# Fitting a helical minibinder to a DUF4142 domain

A protein surface that mixes hydrocarbon with charge poses a double problem. A binder must cover the nonpolar patches closely enough to exclude water, yet avoid burying polar groups without a partner. The target here, a bacterial DUF4142 domain-containing protein, presents such a surface, with leucine, valine and alanine lying among aspartate and arginine on its helices.

Target sequence: MSRSRYQEFAQTRTHNAAVKQFAQTMITDHSAVNAQAAALAQKLGVTPADNAVSQSLQSGAKQARASLERLRGAAFDRAYLDREVAYHQAVLDAIDKVLVPTTENAELRKLLTDVRPAIATHLEHAKQLRGQLGSPSRTSK

Starting minibinder, 90 residues: MSSTAASLLLKLLKLPNNIGNLALFASAAEDEDDPEERREYERQFERIERSLRKTAREIRRISPRFDEDAYRELERAIESLRRRPEAGSQ

Computed backbone of the complex, before any changes:
Amino acid sequence: MSRSRYQEFAQTRTHNAAVKQFAQTMITDHSAVNAQAAALAQKLGVTPADNAVSQSLQSGAKQARASLERLRGAAFDRAYLDREVAYHQAVLDAIDKVLVPTTENAELRKLLTDVRPAIATHLEHAKQLRGQLGSPSRTSK
Amino acid sequence: MSSTAASLLLKLLKLPNNIGNLALFASAAEDEDDPEERREYERQFERIERSLRKTAREIRRISPRFDEDAYRELERAIESLRRRPEAGSQ
Repeated sequence: MSRSRYQEFAQTRTHNAAVKQFAQTMITDHSAVNAQAAALAQKLGVTPADNAVSQSLQSGAKQARASLERLRGAAFDRAYLDREVAYHQAVLDAIDKVLVPTTENAELRKLLTDVRPAIATHLEHAKQLRGQLGSPSRTSK
Repeated sequence: MSSTAASLLLKLLKLPNNIGNLALFASAAEDEDDPEERREYERQFERIERSLRKTAREIRRISPRFDEDAYRELERAIESLRRRPEAGSQ
């Protein structure tokens, strides 16, 4: 999965141990969610055609990685976490404001409600870590 | 459900990725001292913003329940990400 490779890249680039651990958690937790989503899509007769879904996820991750390759130190950590905060917030918004209220499919609703707690936890953890970095400042070491 | 539901799901998968990338480019621009590189990050932000608005319009065409209020909330989210300076406006 290209999103996993994006997180692996972040692990190699950051010197912040908490950021490394967060990226590892993203790899672990999102692999399971992606597998559940793929199984449901197949069951619904939706071919999340490897091209369409894969291209969407791959393009976003490739673009993020290219931009992060230019950053170092705290600037890297801030950009990475700002992305993760906005990403997870957008996922929660999509679940809460669009998908759950509009879907008539009970299995999709259940999948969304089952994964939502993990997404919310990831969001709060990313916000906490981002807050610990504070505003732009000089790296001490 | 129908192919409409599949199309909506695929488009909704693009929104979180694009919104994340907006935040990334805004953060990078805020940290960049070189005016030319900062403008490049700003151009990338604008490119993603246009793609995101296009996707939102497509979602509105497919799903009547993605109404005007939801569209306006998306617009506010985009604008909030554009202004991430150390001296915020609010």

At the outset, the binder's first helix meets the target through Ala6, Ile19, Ala23, Leu24 and Phe25, assisted by its loop residues Arg65 and Phe66. All structures and binding effects here come from model predictions, so experiments could tell a different story.

Every mutation is in the binder. Each mutant is made from and compared with the template, the best design so far, and its mutations are carried forward only if it improves on that template.

## 1. A5Q

Ala5, in the binder's first helix, has no stable contact with the target. Glutamine is predicted to be tolerated, without a clear gain. Gln5 hydrogen-bonds to the backbone of target Thr102 and rests against Glu104, while a shift in pose adds contacts farther along the helix. Extra contacts alone need not improve a design.

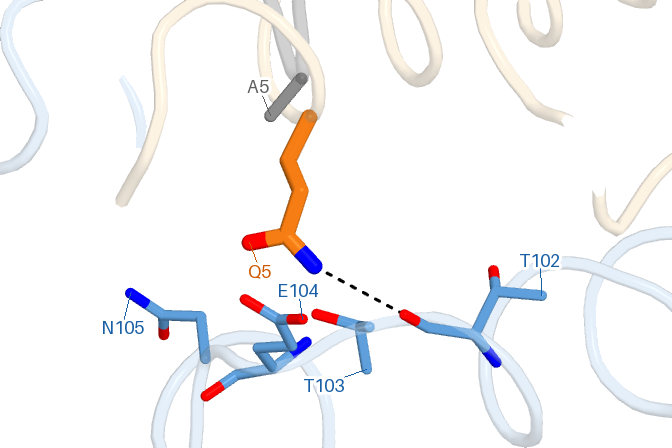
A5Q near target Thr102 and Glu104, with the old side chain gray, the new one orange and target residues blue, as in all close-ups. Each close-up shows one of several predicted models, with close polar atoms joined by dashes; some don't hold up in repeat predictions, and the text doesn't count them.

## 2. F25S

Binder Phe25 lies against target Gln63. Replacing it with serine is predicted to weaken binding. Ser25 makes no lasting contact, probably because it is too short to cover the surface that the ring reached.

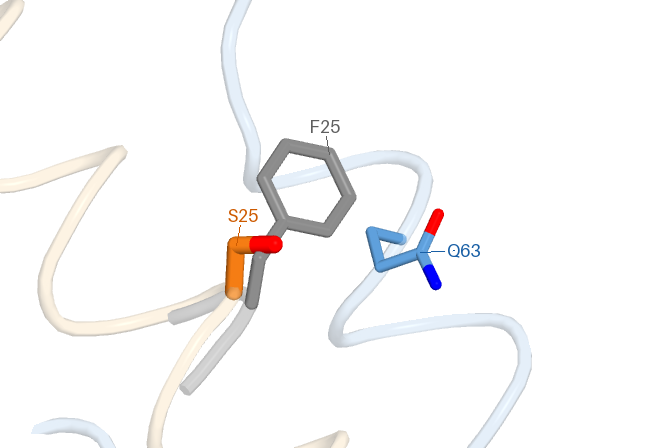
F25S and target Gln63, with the old binder overlaid on the new pose.

## 3. A23L

The methyl group of binder Ala23 sits against target Ala86. Leucine here is predicted to be severely damaging, and the model finds no reliable way to place the binder. Facing alanines let helices approach closely, so the larger side chain likely does not fit.

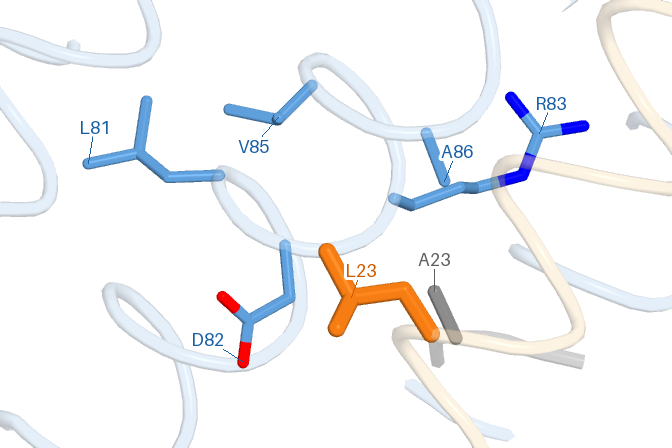
A23L near target Asp82 and Ala86, with the mutant overlaid on the template's pose.

## 4. K14R/N21V/F25W/F66L

Binder Lys14 and Asn21 have no stable partners, while Phe25 touches target Gln63 and Phe66 touches target Val98. This mutant is expected to be a much weaker binder. Val21 reaches target Gly60, but Arg14, Trp25 and Leu66 hold nothing steadily, and binder Arg65 leaves target Thr102. Losing both phenylalanine contacts may matter, though no mutation can be singled out.

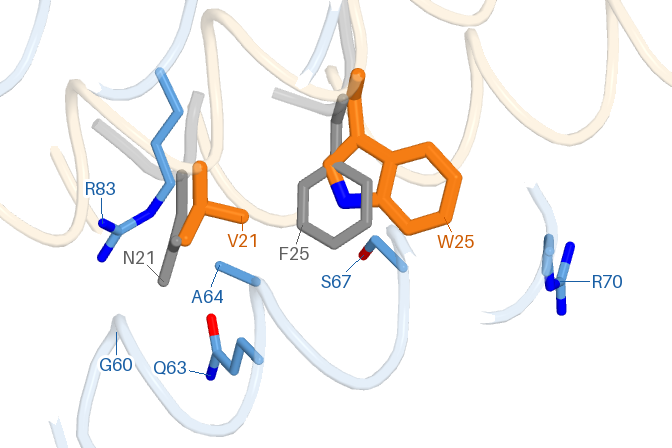
F25W and N21V near target Gly60, Gln63 and Ser67.

## 5. G20D/D31G/R65I/R84L

Binder Gly20 grazes target Tyr87, Arg65 rests on target Thr102, and binder Asp31 and Arg84 lack stable contacts. Together these mutations are expected to hurt badly, and no dependable pose emerges. Forcing a carboxylate into the space beside a glycine is one plausible cause among several.

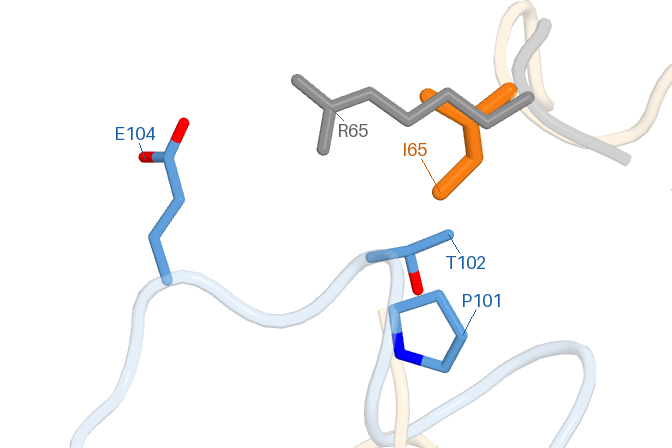
R65I near target Pro101 and Thr102, with the mutant overlaid on the template's pose.

## 6. K14R/L24G/F25Y/D31Q

Binder Leu24 nestles against target Ala64 and Arg83, and Phe25 against Gln63, whereas binder Lys14 and Asp31 are unengaged. The combination is predicted to leave binding about the same. In a shifted pose, Arg14 meets target Ser56, Tyr25 meets target Ser67, and Gln31 hydrogen-bonds to target Arg78 and the Ala75 backbone. These gains might offset the packing that Gly24 gives up.

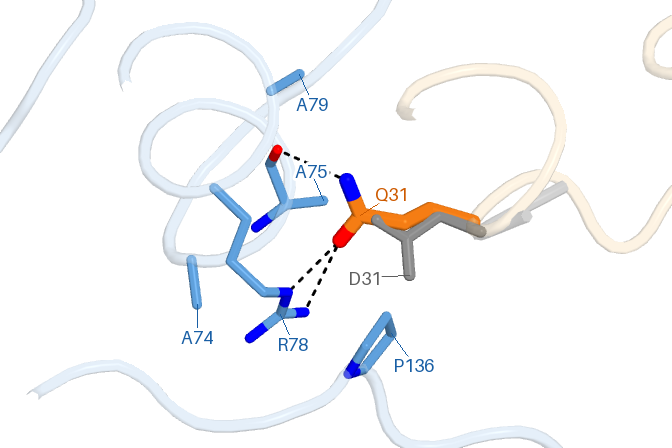
D31Q near target Ala75, Arg78 and Pro136.

## 7. L24G

Now only binder Leu24, the partner of target Ala64 and Arg83, is removed. Glycine is predicted to be tolerated, with little net change. It merely brushes the target, but the pose shifts: binder Asn17 hydrogen-bonds to target Arg83, and binder Asn21 settles against target Gln63 and Ala64. This rearrangement may compensate, so the previous mutant's other mutations are not needed to absorb the loss.

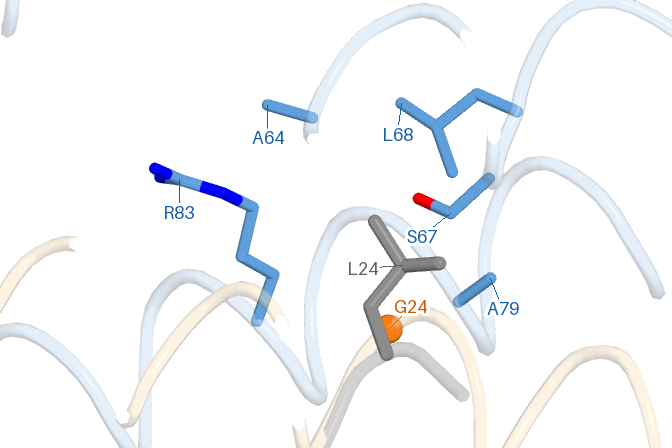
L24G near target Ala64, Ser67 and Arg83.

## 8. P16A

Pro16 sits within the binder's first helix, only just touching target Val91. Alanine is predicted to strengthen binding, and this mutant becomes the template. Ala16 fits against target Tyr87 and Ala90. The pose shifts, bringing binder Leu8, Leu9 and Leu10 onto target Val98, Leu99 and Asp50, respectively.

Proline lacks the backbone NH needed for helical hydrogen bonding. Replacing it probably lets a more regular helix lie along the target, which would explain gains well away from the mutation.

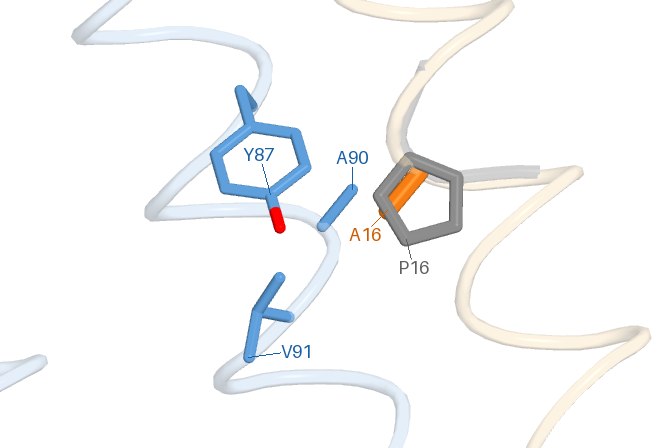
P16A near target Tyr87, Ala90 and Val91.

## 9. L24K/F25R/A28E/E73M

In the new template, binder Leu24 contacts target Ala64, Leu68 and Arg83. Binder Phe25 and Ala28 rest on target Ser67 and Leu71, while Glu73, in the binder's third helix, forms a salt bridge with target Lys97. The mutant is predicted to be highly damaging, with no trustworthy pose. Placing charges at nonpolar contacts while deleting an ion pair offers several possible explanations.

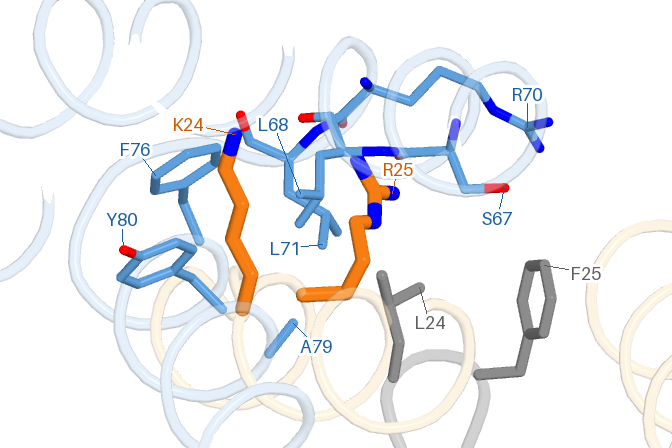
L24K and F25R near target Ser67, Leu68 and Arg70, with the mutant overlaid on the template's pose.

## 10. S3Y/L9K/L24Q/S27D

Binder Ser3 touches target Leu44, Leu9 touches target Leu99, and Leu24 lies by target Ala64, Leu68 and Arg83. Binder Ser27 hydrogen-bonds to target Asp82 and the Ala79 backbone. These mutations are predicted to weaken binding greatly.

The pose shifts, and binder Leu8 and Leu12 leave target Val98. Tyr3 keeps its predecessor's contact, Gln24 hydrogen-bonds to target Arg3, and Asp27 moves to target Ala86. Lys9 lands among target leucines, a poor setting for a charge, and repulsion between Asp27 and target Asp82 may also contribute.

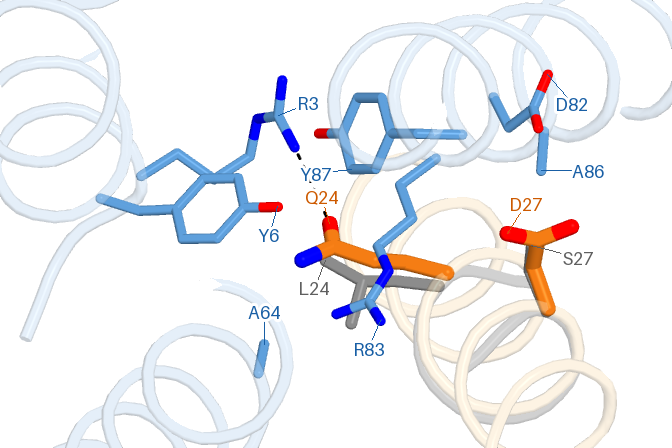
L24Q and S27D near target Arg3, Asp82 and Ala86, with the old binder overlaid on the new pose.

## 11. L10A/K11R/N17E/I48T

Binder Leu10 lies against target Asp50, and Lys11 skims target Val53. Binder Asn17 touches target Leu57 and hydrogen-bonds to Arg83, while Ile48, in the binder's second helix, grazes target Gln63. This set is predicted to be advantageous, and all four mutations enter the template.

Ala10 and Arg11 both contact target Val53, and Arg11 forms a salt bridge with target Asp50. Glu17 pairs with target Arg83, lies along Leu57 and Gly60, and hydrogen-bonds to the Ala61 backbone. Thr48 has no stable contact. Better charge matching is a likely explanation, although the individual contributions are unresolved.

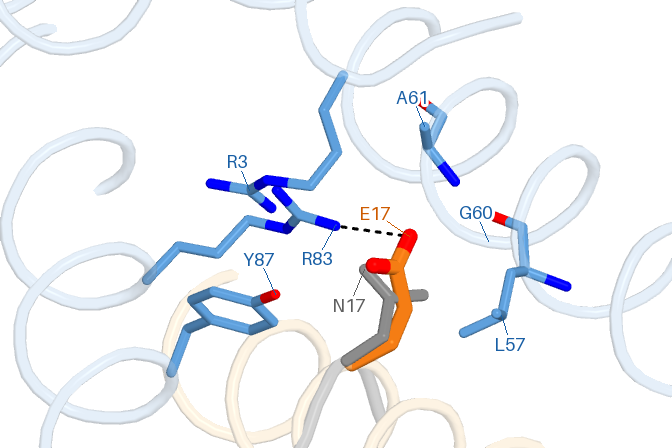
N17E near target Leu57, Gly60, Ala61 and Arg83.

## 12. A5Q

In this template, binder Ala5 lightly touches target Thr103 and Leu108. Glutamine is again expected to make little difference. Gln5 rests on target Thr103, but the salt bridge from binder Arg11 to target Asp50 disappears. Either the changes cancel or neither matters much.

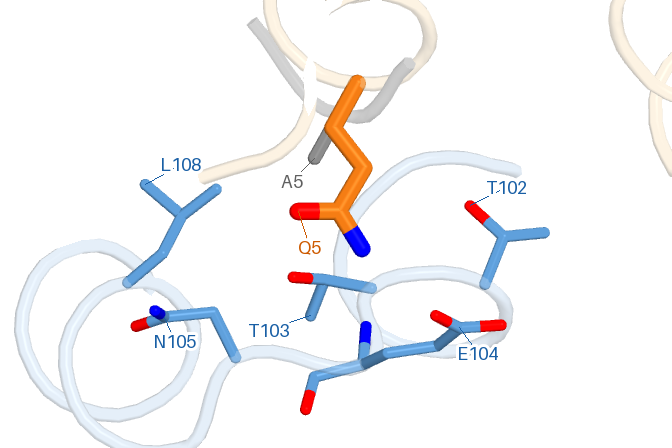
A5Q near target Thr103 and Leu108.

## 13. A10V/A16G/L24V/E30K

Binder Ala10 contacts target Val53, and Ala16 contacts target Tyr87 and Ala90. Binder Leu24 spans target Ala64, Leu68 and Arg83, while Glu30 rests on target Pro136. The result is expected to be a weaker binder.

Val10 retains its partner, but Val24 loses target Ala64, and Gly16 and Lys30 hardly reach theirs. Binder Leu9 also leaves target Leu99. Looser packing may be responsible, along with glycine's tendency to destabilize helices.

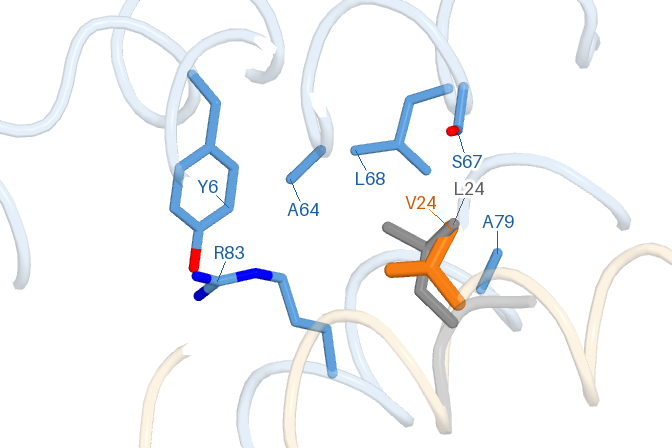
L24V near target Ala64, Leu68 and Arg83.

## 14. E17L

Binder Glu17 combines a salt bridge to target Arg83, a hydrogen bond to the Ala61 backbone, and packing on Leu57 and Gly60. Leucine is expected to hurt. The binder adopts a different pose in which Leu17 retains only target Leu57. This single mutation suggests that the position needs a polar end, since hydrocarbon cannot satisfy the arginine.

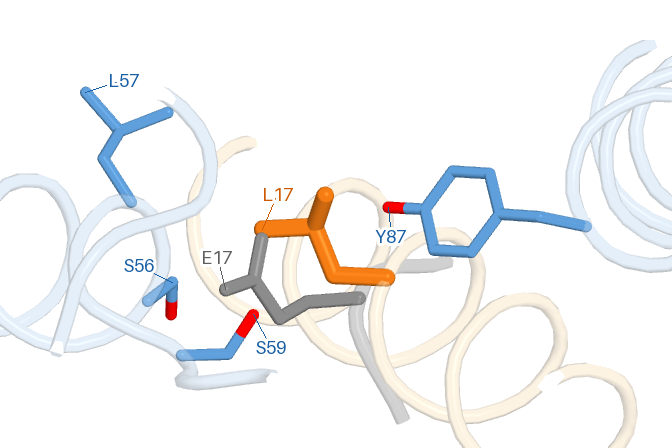
E17L near target Ser56 and Leu57, with the old binder overlaid on the new pose.

## 15. L9A/L12W/K14S/E30F

Binder Leu9 meets target Leu99, and Leu12 covers target Ala94, Val98 and Leu99. Binder Lys14 stretches across target Val53, Ser56 and Leu57, and Glu30 touches target Pro136. The mutant is predicted to be strongly damaging.

In a different pose, Trp12 lies toward target Leu99, Thr102, Thr103 and Leu108. Ala9 makes only glancing contact, Ser14 keeps just target Val53, and Phe30 is disengaged. Shrinking one leucine while enlarging another may spoil the fit to this hydrophobic patch.

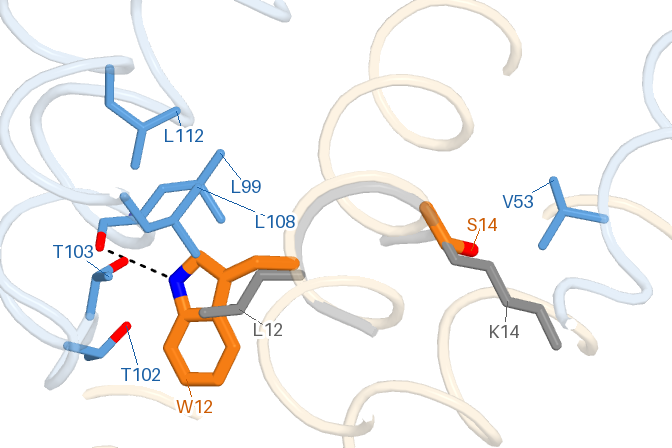
L12W and K14S near target Val53, Leu99 and Leu108, with the old binder overlaid on the new pose.

## 16. A6I

Binder Ala6 scarcely reaches target Val46. Isoleucine is predicted to be tolerated but brings no clear benefit. Ile6 makes firmer contact with that valine, while binder Glu17 loses target Gly60 and the Ala61 backbone. The local gain may be paid for farther along the helix.

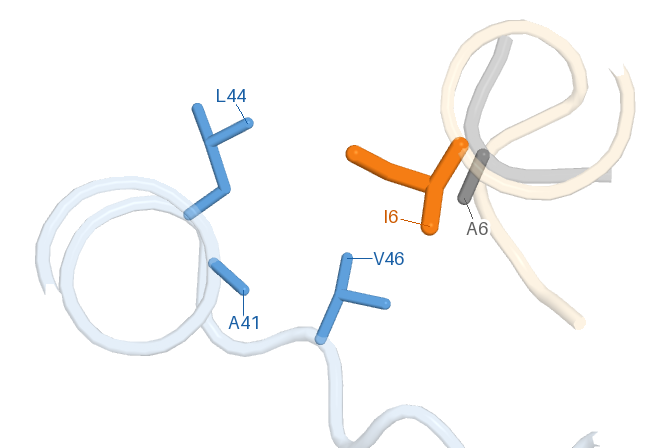
A6I near target Ala41, Leu44 and Val46.

## 17. K14E

Binder Lys14 lies over target Val53, Ser56 and Leu57. Reversing its charge is predicted to leave binding essentially unchanged. Glu14 contacts and hydrogen-bonds to target Ser56. With uncharged partners here, the sign of the charge probably matters little.

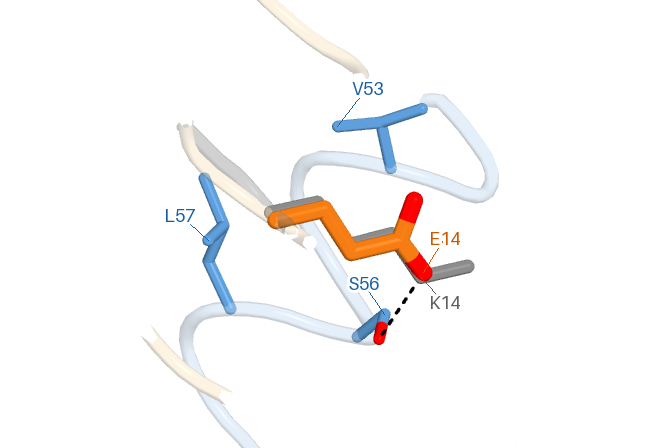
K14E near target Val53, Ser56 and Leu57.

## 18. R11I/G20F/F66L/E73D

Binder Arg11 pairs with target Asp50 and touches Val53, while binder Glu73 pairs with target Lys97. Binder Gly20 skims target Arg83, Ala86 and Tyr87, and Phe66 grazes target Val98. This mutant is expected to be a far weaker binder, and no credible pose is found. A ring in place of glycine could wedge the helices apart, though disrupted salt bridges may contribute.

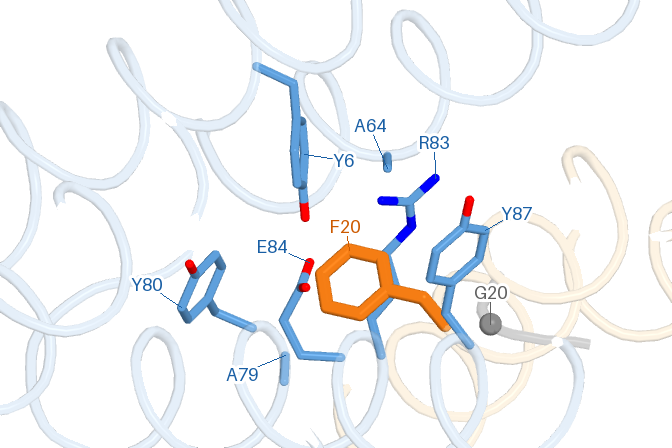
G20F near target Arg83 and Tyr87, with the mutant overlaid on the template's pose.

## The final design

The best design overall is mutant 11, carrying L10A/K11R/P16A/N17E/I48T. It is predicted to bind far better than the starting design, and its interface is modelled with confidence.

Final sequence: MSSTAASLLARLLKLAENIGNLALFASAAEDEDDPEERREYERQFERTERSLRKTAREIRRISPRFDEDAYRELERAIESLRRRPEAGSQ

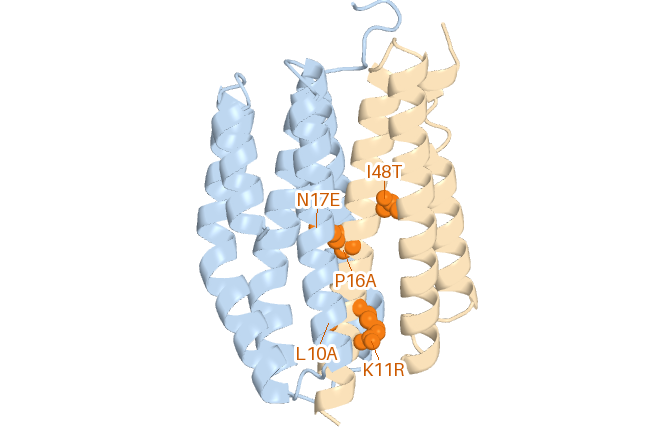
The final complex, with the target pale blue, the binder pale orange and side chains that differ from the start shown as orange spheres.

## What this target wants

The predictions favor a long, regular first helix with a nonpolar face. Binder Leu8, Leu9 and Leu12 cover the target patch around Val98 and Leu99, and Leu13 meets target Leu57. Binder position 16 does best with alanine, which preserves the helix and reaches target Tyr87 and Ala90. Position 23 favors a small residue, as position 20 probably does, although it was changed only in combinations. Position 25 prefers phenylalanine to serine, while Leu24 proved dispensable in the starting design.

The favored polar groups complement their partners. The clearest case is binder Glu17 opposite target Arg83. Binder Ser27 hydrogen-bonds to target Asp82, and binder Arg11, Asp31, Glu37 and Glu73 pair with target Asp50, Arg78, Arg70 and Lys97, respectively, though none of these was mutated alone. Binder positions 5, 6 and 14 accept substitutions without clear gain.

The predictions argue against proline at position 16, bulk where the helices approach closely, and a purely nonpolar residue at position 17. Less directly, they also discourage placing charges against the target's hydrophobic patches.